# Substitutions in a minibinder against adenosylmethionine decarboxylase

The target was adenosylmethionine decarboxylase from a Nanoarchaeota archaeon.

Target sequence: MKVSKIDGQGNHLLLECYDGNFDSLNDENLIKNFLEILPSKLKLNKISEAQVVGYNKEELESGISGMIMMAESHISIHTYPKKNFAVADVFSCKEFNVEECLRILKNRFGFKKINKKLIVREYERD

Starting binder: DDDDGYDGIEFDFESEDDLLEEYEAHMAMFQRKIENGDAKTRRRARRQRAIEVPKFAAALERLQQ

Computed backbone of the complex, before any changes:
Amino acid sequence: MKVSKIDGQGNHLLLECYDGNFDSLNDENLIKNFLEILPSKLKLNKISEAQVVGYNKEELESGISGMIMMAESHISIHTYPKKNFAVADVFSCKEFNVEECLRILKNRFGFKKINKKLIVREYERD
Amino acid sequence: DDDDGYDGIEFDFESEDDLLEEYEAHMAMFQRKIENGDAKTRRRARRQRAIEVPKFAAALERLQQ
């Protein structure tokens, strides 16, 4: 009997972030910098520049979307500044410090409440 | 007068270098808004900066104890 742990493990952190600062959530430069520095803070290695795009659909649904690629991993964030709200995802094949991630988000954007869910992905390769 | 609802960031870091990096990112944002914004945006950015500076000083003091 064989237990496979090869390449099949991943940690997916799903975040709903409340009561953040409108101006921070609406600043493309601040969000791009956040995505550029977060990987190293979590001891992960980025493989691309962060990509950040503003989107204006409806008054309360306008915001900024950003993503950065890491080897077999990614970080994304979607802000809704007029709702003081964002959703963020961190997926990595490596373990990372969840509490540090939350701390950095709160320090960057002023969120007063973050709901988190951590999903561990495993699959067989045999 | 607190009608914009901004009460500042609670800086919570284990490292002075990380705290300074975050503070600088925030100050850069305020400066861009002061330089490029309309009168309303500039006033808001100056007010928010004034709130953040003492919070940064308090956080730095806690790290240096």

Every structure and binding outcome here was predicted from a computed interface, not measured.

## Step 1: Asp18→Asn and Lys33→Glu

The thing to know about Asp18→Asn with Lys33→Glu is that it greatly weakened predicted binding relative to the template, the best design so far. The variant could not be placed reliably. In the binder's first helix, Asp18 had formed a salt bridge with target Lys41, and Lys33 with target Asp23. Neutralizing one charge and reversing the other probably undid both.

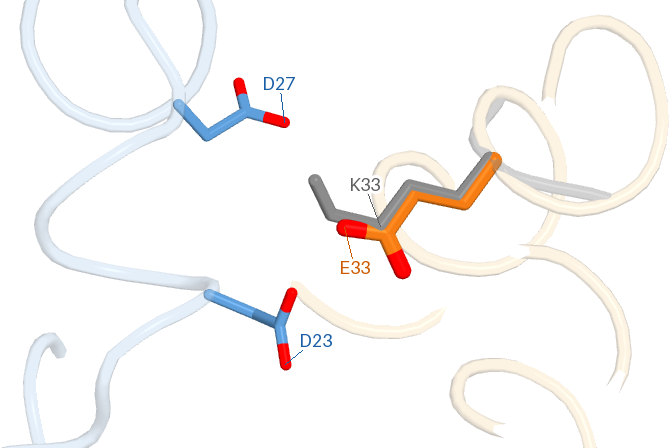
Lys33→Glu overlaid on the earlier pose near Asp23 and Asp27, with the old side chain gray, the new one orange and target residues blue. Only one of the repeated predictions is pictured each time, with dashes for its possible hydrogen bonds; a bond that most other predictions lack is treated as absent in the text.

## Step 2: Glu21→Asn and Arg32→Tyr

With Glu21→Asn and Arg32→Tyr swapped in, the design ended up a weaker predicted binder. Glu21 had paired with target Lys41, while Arg32 had paired with target Asp27 and lain against Asn29. Neither neutral replacement kept a stable contact.

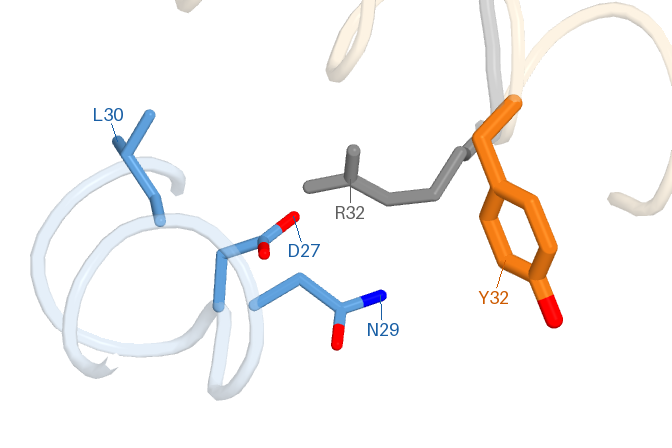
Arg32→Tyr beside target Asp27, Asn29 and Leu30.

## Step 3: His26→Asp and Met29→His

His26→Asp with Met29→His was worth a look because it severely impaired modelled binding. No trustworthy pose emerged. His26 had hydrogen-bonded to the target backbone at Asn107 and Arg108, and Met29 had rested on target Asp27 and Leu30. Aspartate normally cannot donate such bonds, and histidine is a polar, stiffer stand-in for methionine.

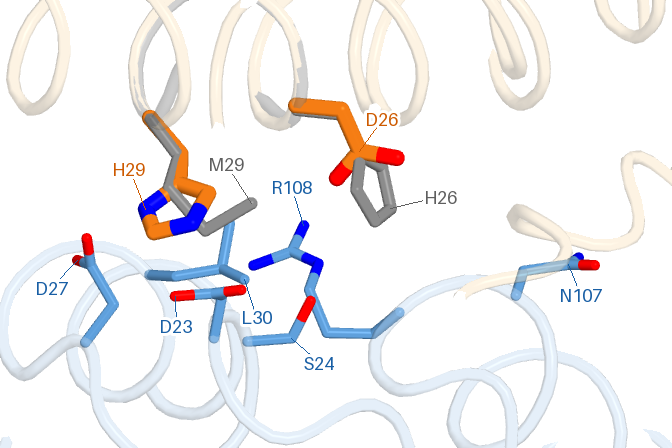
His26→Asp and Met29→His overlaid on the earlier pose near target Asp27, Leu30, Asn107 and Arg108.

## Step 4: Tyr6→Phe and Arg32→Phe

As a result of Tyr6→Phe and Arg32→Phe, predicted affinity was gained, and this became the template. Phe6, in the binder's opening loop, still lay against target Asn21, while Phe32 gave up the Asp27 salt bridge. Elsewhere, binder Phe11 settled onto target Asn107 and binder Glu14 paired with Arg103, though Ile9 left Asn107. The loop's new contacts may have outweighed the losses.

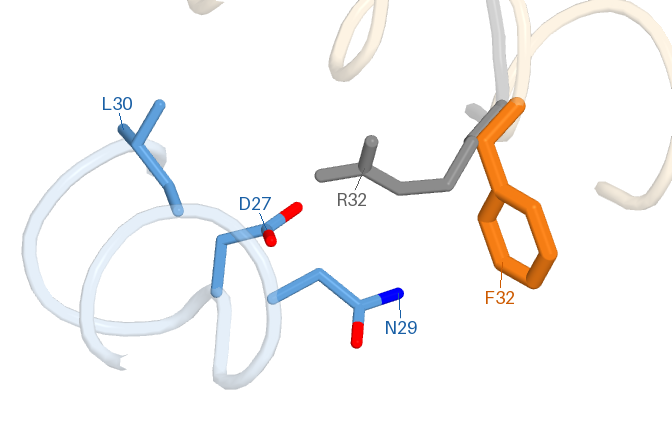
Arg32→Phe beside target Asp27, Asn29 and Leu30.

## Step 5: Lys33→Arg and Glu52→Ser

Swapping in Lys33→Arg and Glu52→Ser left a much weaker predicted binder. Arg33 kept the bridge to target Asp23 and added Asp27, and Glu52, in the second helix, had only grazed target Asn21. These local changes did not explain the drop, but binder Ile9, Phe11 and Glu14 all lost packing against the target.

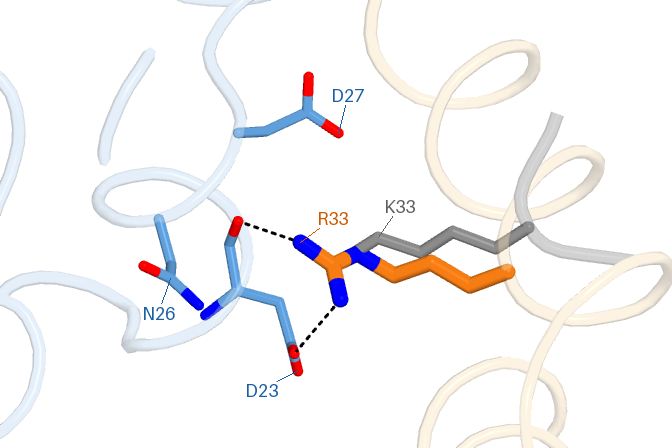
Lys33→Arg beside target Asp23, Asn26 and Asp27.

## Step 6: Glu21→Ala and Glu22→Asp

The notable thing about Glu21→Ala with Glu22→Asp was a steep fall in predicted binding. The binder's position became uncertain. Glu21 had contacted target Ile37 and Lys41, and Glu22 had lain across target Asn107 and Arg108, pairing with the arginine. Alanine removed one charge, and aspartate may have been too short to deliver the other.

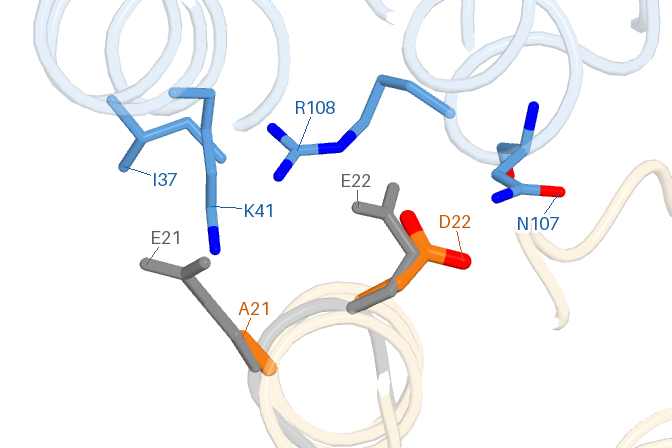
Glu21→Ala and Glu22→Asp overlaid on the earlier pose near target Ile37, Lys41, Asn107 and Arg108.

## Step 7: Glu14→Ala and Met29→Phe

Given Glu14→Ala and Met29→Phe, the design ended up binding far more weakly in the model. It had no dependable pose. Alanine could not keep Glu14's bridge to target Arg103, and a rigid ring may have fitted poorly where Met29 met target Asp27 and Leu30.

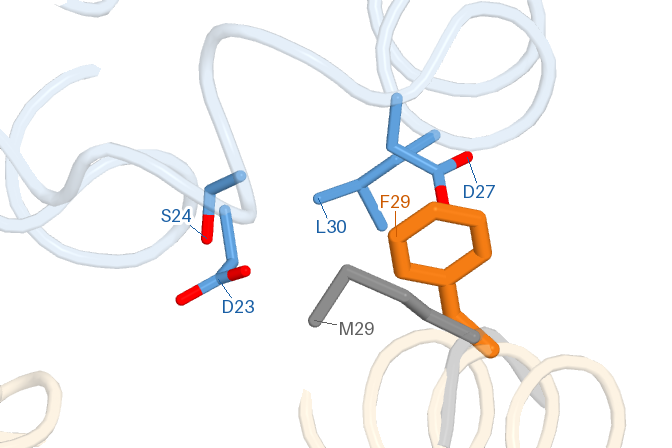
Met29→Phe overlaid on the earlier pose near target Asp27 and Leu30.

## Step 8: Asp12→Gln and Glu22→Ile

Asp12→Gln with Glu22→Ile merited a look for badly impairing predicted binding. The modelled arrangement was unreliable. Asp12 had paired with target Arg103 and Glu22 with target Arg108, so two acids facing one basic helix disappeared together.

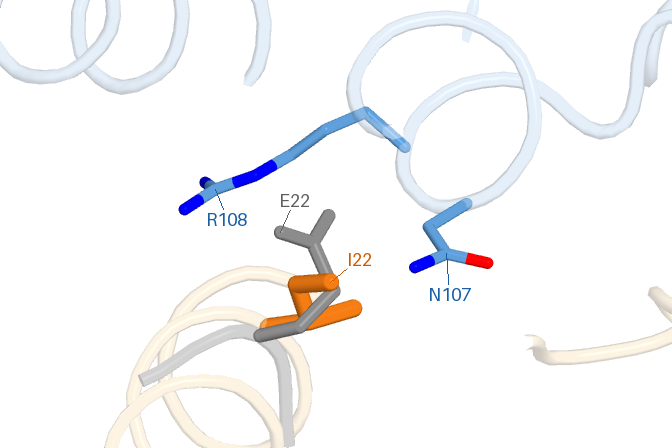
Glu22→Ile beside target Asn107 and Arg108.

## Step 9: Gln48→Phe and Ala57→Arg

Through Gln48→Phe and Ala57→Arg, much predicted affinity was lost. Phe48, in the second helix, still touched target Asp23 but without glutamine's hydrogen bond, and binder His26 stopped packing against target Arg108. Position 57 made no lasting contact either way. These modest shifts hardly explained so large a loss.

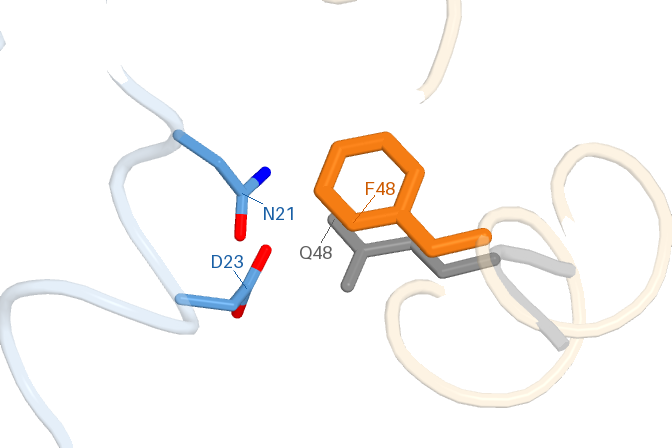
Gln48→Phe beside target Asn21 and Asp23.

## Step 10: Asp12→Val and Phe32→Arg

Introducing Asp12→Val and Phe32→Arg made a stronger predicted binder, which became the template. Val12 lost the salt bridge to target Arg103 but kept the packing there and the backbone hydrogen bond to Asn107. Arg32 recovered target Asp27 and Asn29, and binder Lys33 switched from Asp23 to Asp27. Charge at position 12 thus looked dispensable, although neither substitution could be credited alone.

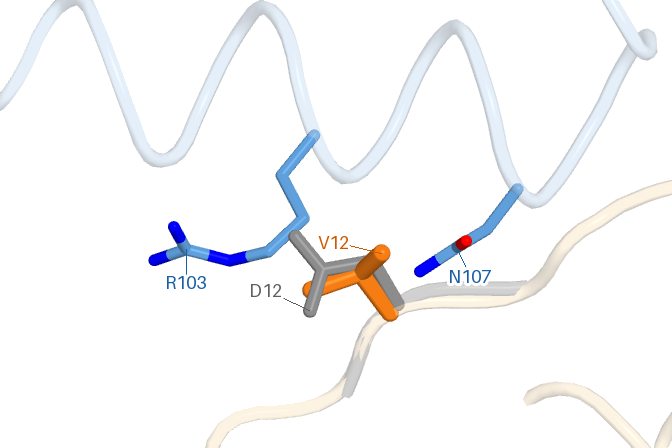
Asp12→Val beside target Arg103 and Asn107.

## Step 11: Lys33→Arg and Gln48→Tyr

The main point about Lys33→Arg with Gln48→Tyr was that it left predicted binding about the same, and the template stayed. Arg33 bridged target Asp23 as well as Asp27 and hydrogen-bonded to the backbone of Asp23 and Asn26. That may have offset Tyr48, which lost the Asp23 hydrogen bond and only brushed target Asn21.

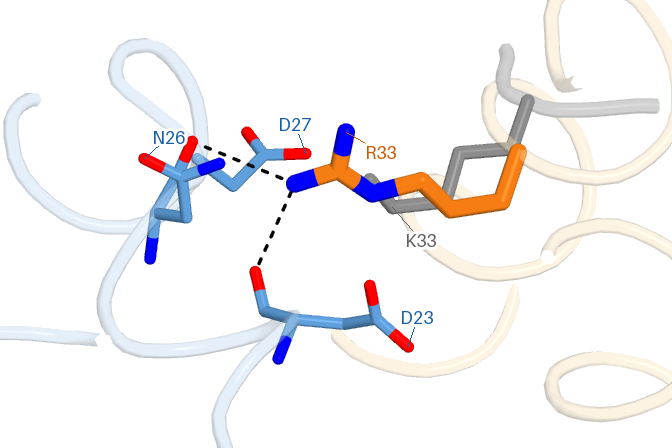
Lys33→Arg beside target Asp23, Asn26 and Asp27.

## Step 12: Phe6→Tyr and Gln48→Leu

With Phe6→Tyr and Gln48→Leu, the design ended up with predicted binding much like the template's, and did not replace it. Tyr6 added a hydrogen bond to target Asn21, while Leu48 traded one to target Asp23 for packing. The changes may have cancelled, or both mattered little.

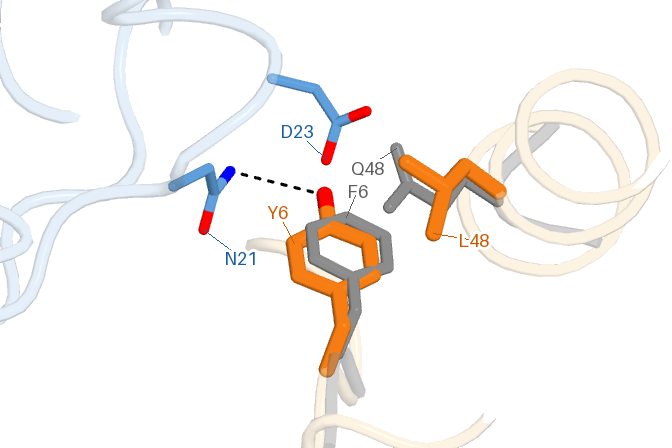
Phe6→Tyr and Gln48→Leu beside target Asn21 and Asp23.

## Step 13: Phe11→Ile and Gln48→Asn

Phe11→Ile with Gln48→Asn deserved a look because it impaired modelled binding. Ile11 barely reached target Asn107, where the ring had rested, and Asn48 fell short of hydrogen-bonding to target Asp23. Both side chains may simply have been too short.

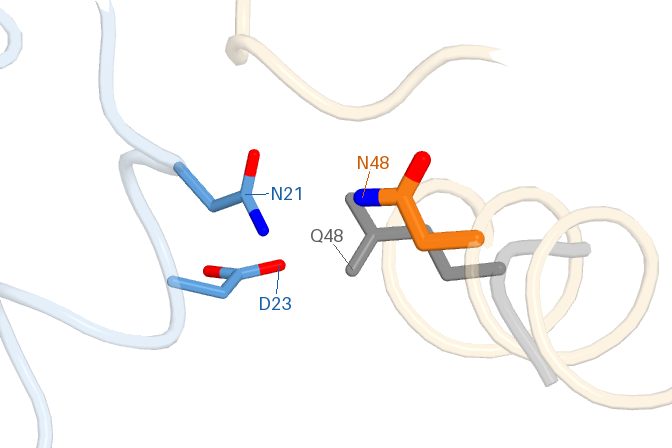
Gln48→Asn beside target Asn21 and Asp23.

## Step 14: Phe11→Thr and Arg32→Tyr

Following Phe11→Thr and Arg32→Tyr, predicted affinity fell sharply. Thr11 only skimmed target Asn107, Tyr32 lost target Asp27 and Asn29, and binder Lys33 also released Asp27. Since an aromatic residue at 32 had been tolerated in step 4, the lost ring at 11 probably contributed.

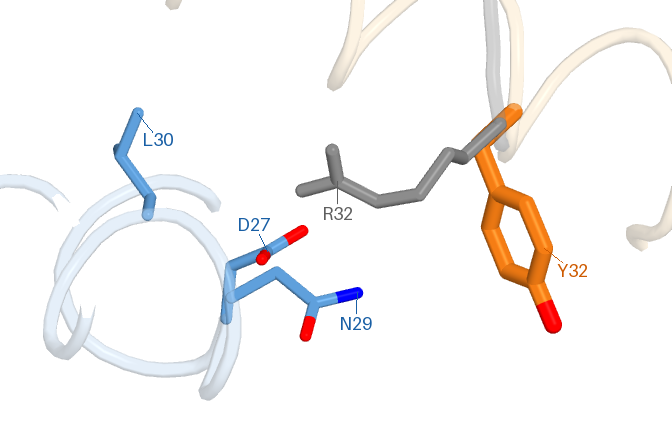
Arg32→Tyr beside target Asp27, Asn29 and Leu30.

## Step 15: Asp18→Asn and Glu22→Tyr

Swapping in Asp18→Asn and Glu22→Tyr left a far poorer predicted binder. No convincing complex formed in the model. The acids pairing with target Lys41 and Arg108 were both gone, which probably outweighed any relief of repulsion between binder Asp18 and target Glu100.

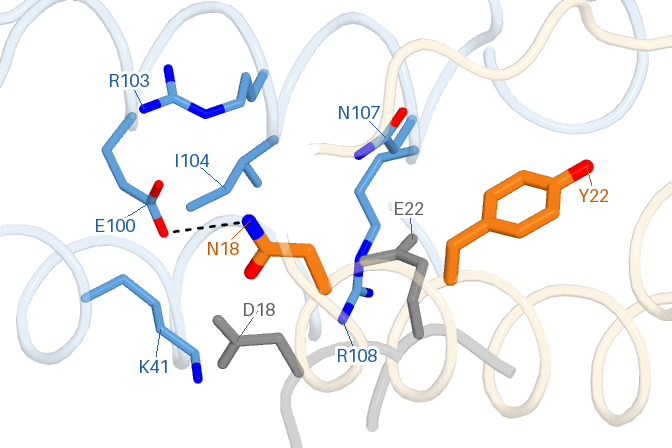
Asp18→Asn and Glu22→Tyr near target Lys41, Glu100, Asn107 and Arg108.

## Step 16: Asp18→Gly and Arg44→Met

What stood out about Asp18→Gly with Arg44→Met was how much it weakened the predicted interaction. Gly18 lost target Lys41 and may have loosened the first helix. Met44, in the second, lost arginine's packing and salt bridge with target Asp23.

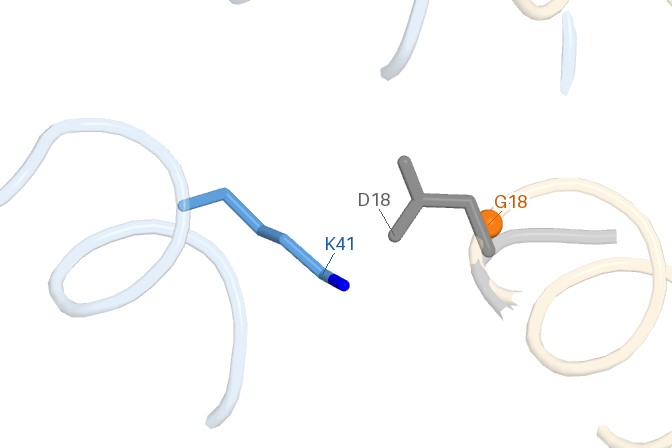
Asp18→Gly beside target Lys41.

## Step 17: Phe6→Leu and Arg44→Glu

Carrying Phe6→Leu and Arg44→Glu, the design ended up a much weaker predicted binder. Leu6 no longer held target Asn21. Glu44 put a negative charge beside target Asp23, presumably turning attraction into repulsion.

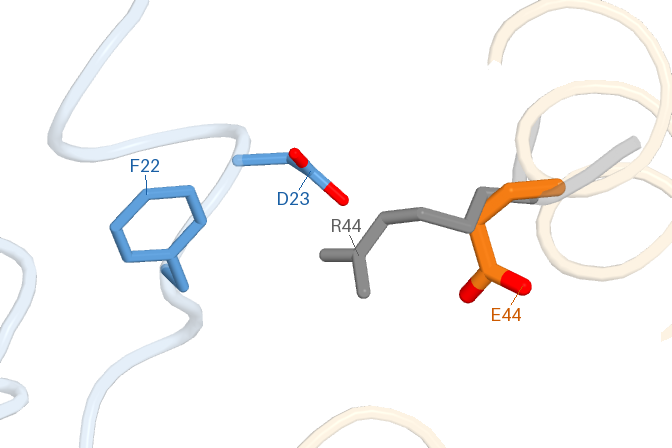
Arg44→Glu beside target Phe22 and Asp23.

## Step 18: Val12→Tyr and His26→Leu

Val12→Tyr with His26→Leu was worth noting because it greatly impaired predicted binding. Tyr12 kept valine's contacts with target Arg103 and Asn107. Leu26, however, lost the hydrogen bond to the target's Asn107 backbone and the packing on Arg108, making it the likelier cause.

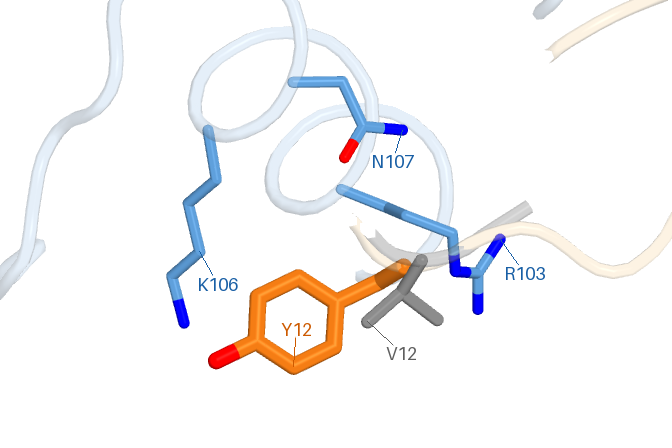
Val12→Tyr beside target Arg103, Lys106 and Asn107.

## What the target wants from a binder

The best design came from step 10. It differed from the start only by Tyr6→Phe and Asp12→Val, and had far stronger predicted binding and a confidently modelled interface.

Final binder: DDDDGFDGIEFVFESEDDLLEEYEAHMAMFQRKIENGDAKTRRRARRQRAIEVPKFAAALERLQQ

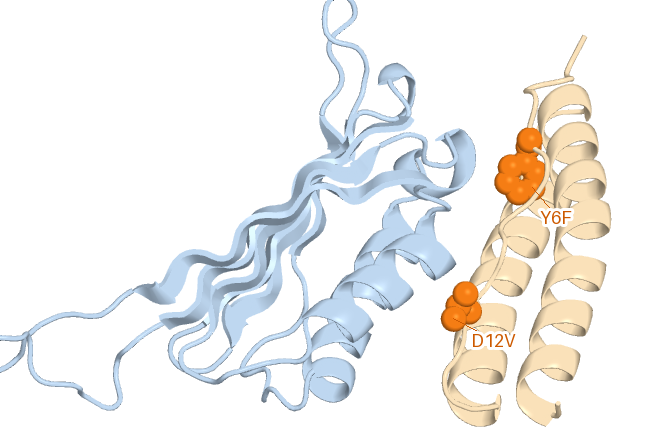
The final complex, with the target pale blue, the binder pale orange and the side chains that differ from the start as orange spheres.

Because substitutions came in pairs, each position's role was inferred. The predictions favored matching two oppositely charged target patches. Binder Glu14 faced Arg103, Asp18 and Glu21 faced Lys41, and Glu22 faced Arg108. On the acidic side, binder Arg44 met Asp23, while Arg32 and Lys33 met Asp27, although the charge at 32 was not indispensable.

They also favored a hydrogen-bond donor like His26 against the target's Asn107 backbone, and flexible Met29 over target Leu30. In the binder's loop, aromatic rings suited position 6, by target Asn21, and position 11, by Asn107, while position 12 needed no charge to keep its packing and backbone bond. Gln48 could give way to leucine or tyrosine in some combinations.

The changes to avoid, by these predictions, were removing or shortening the first helix's interface acids, placing acids opposite target Asp23, replacing His26 or Met29, and shrinking the rings at 6 and 11.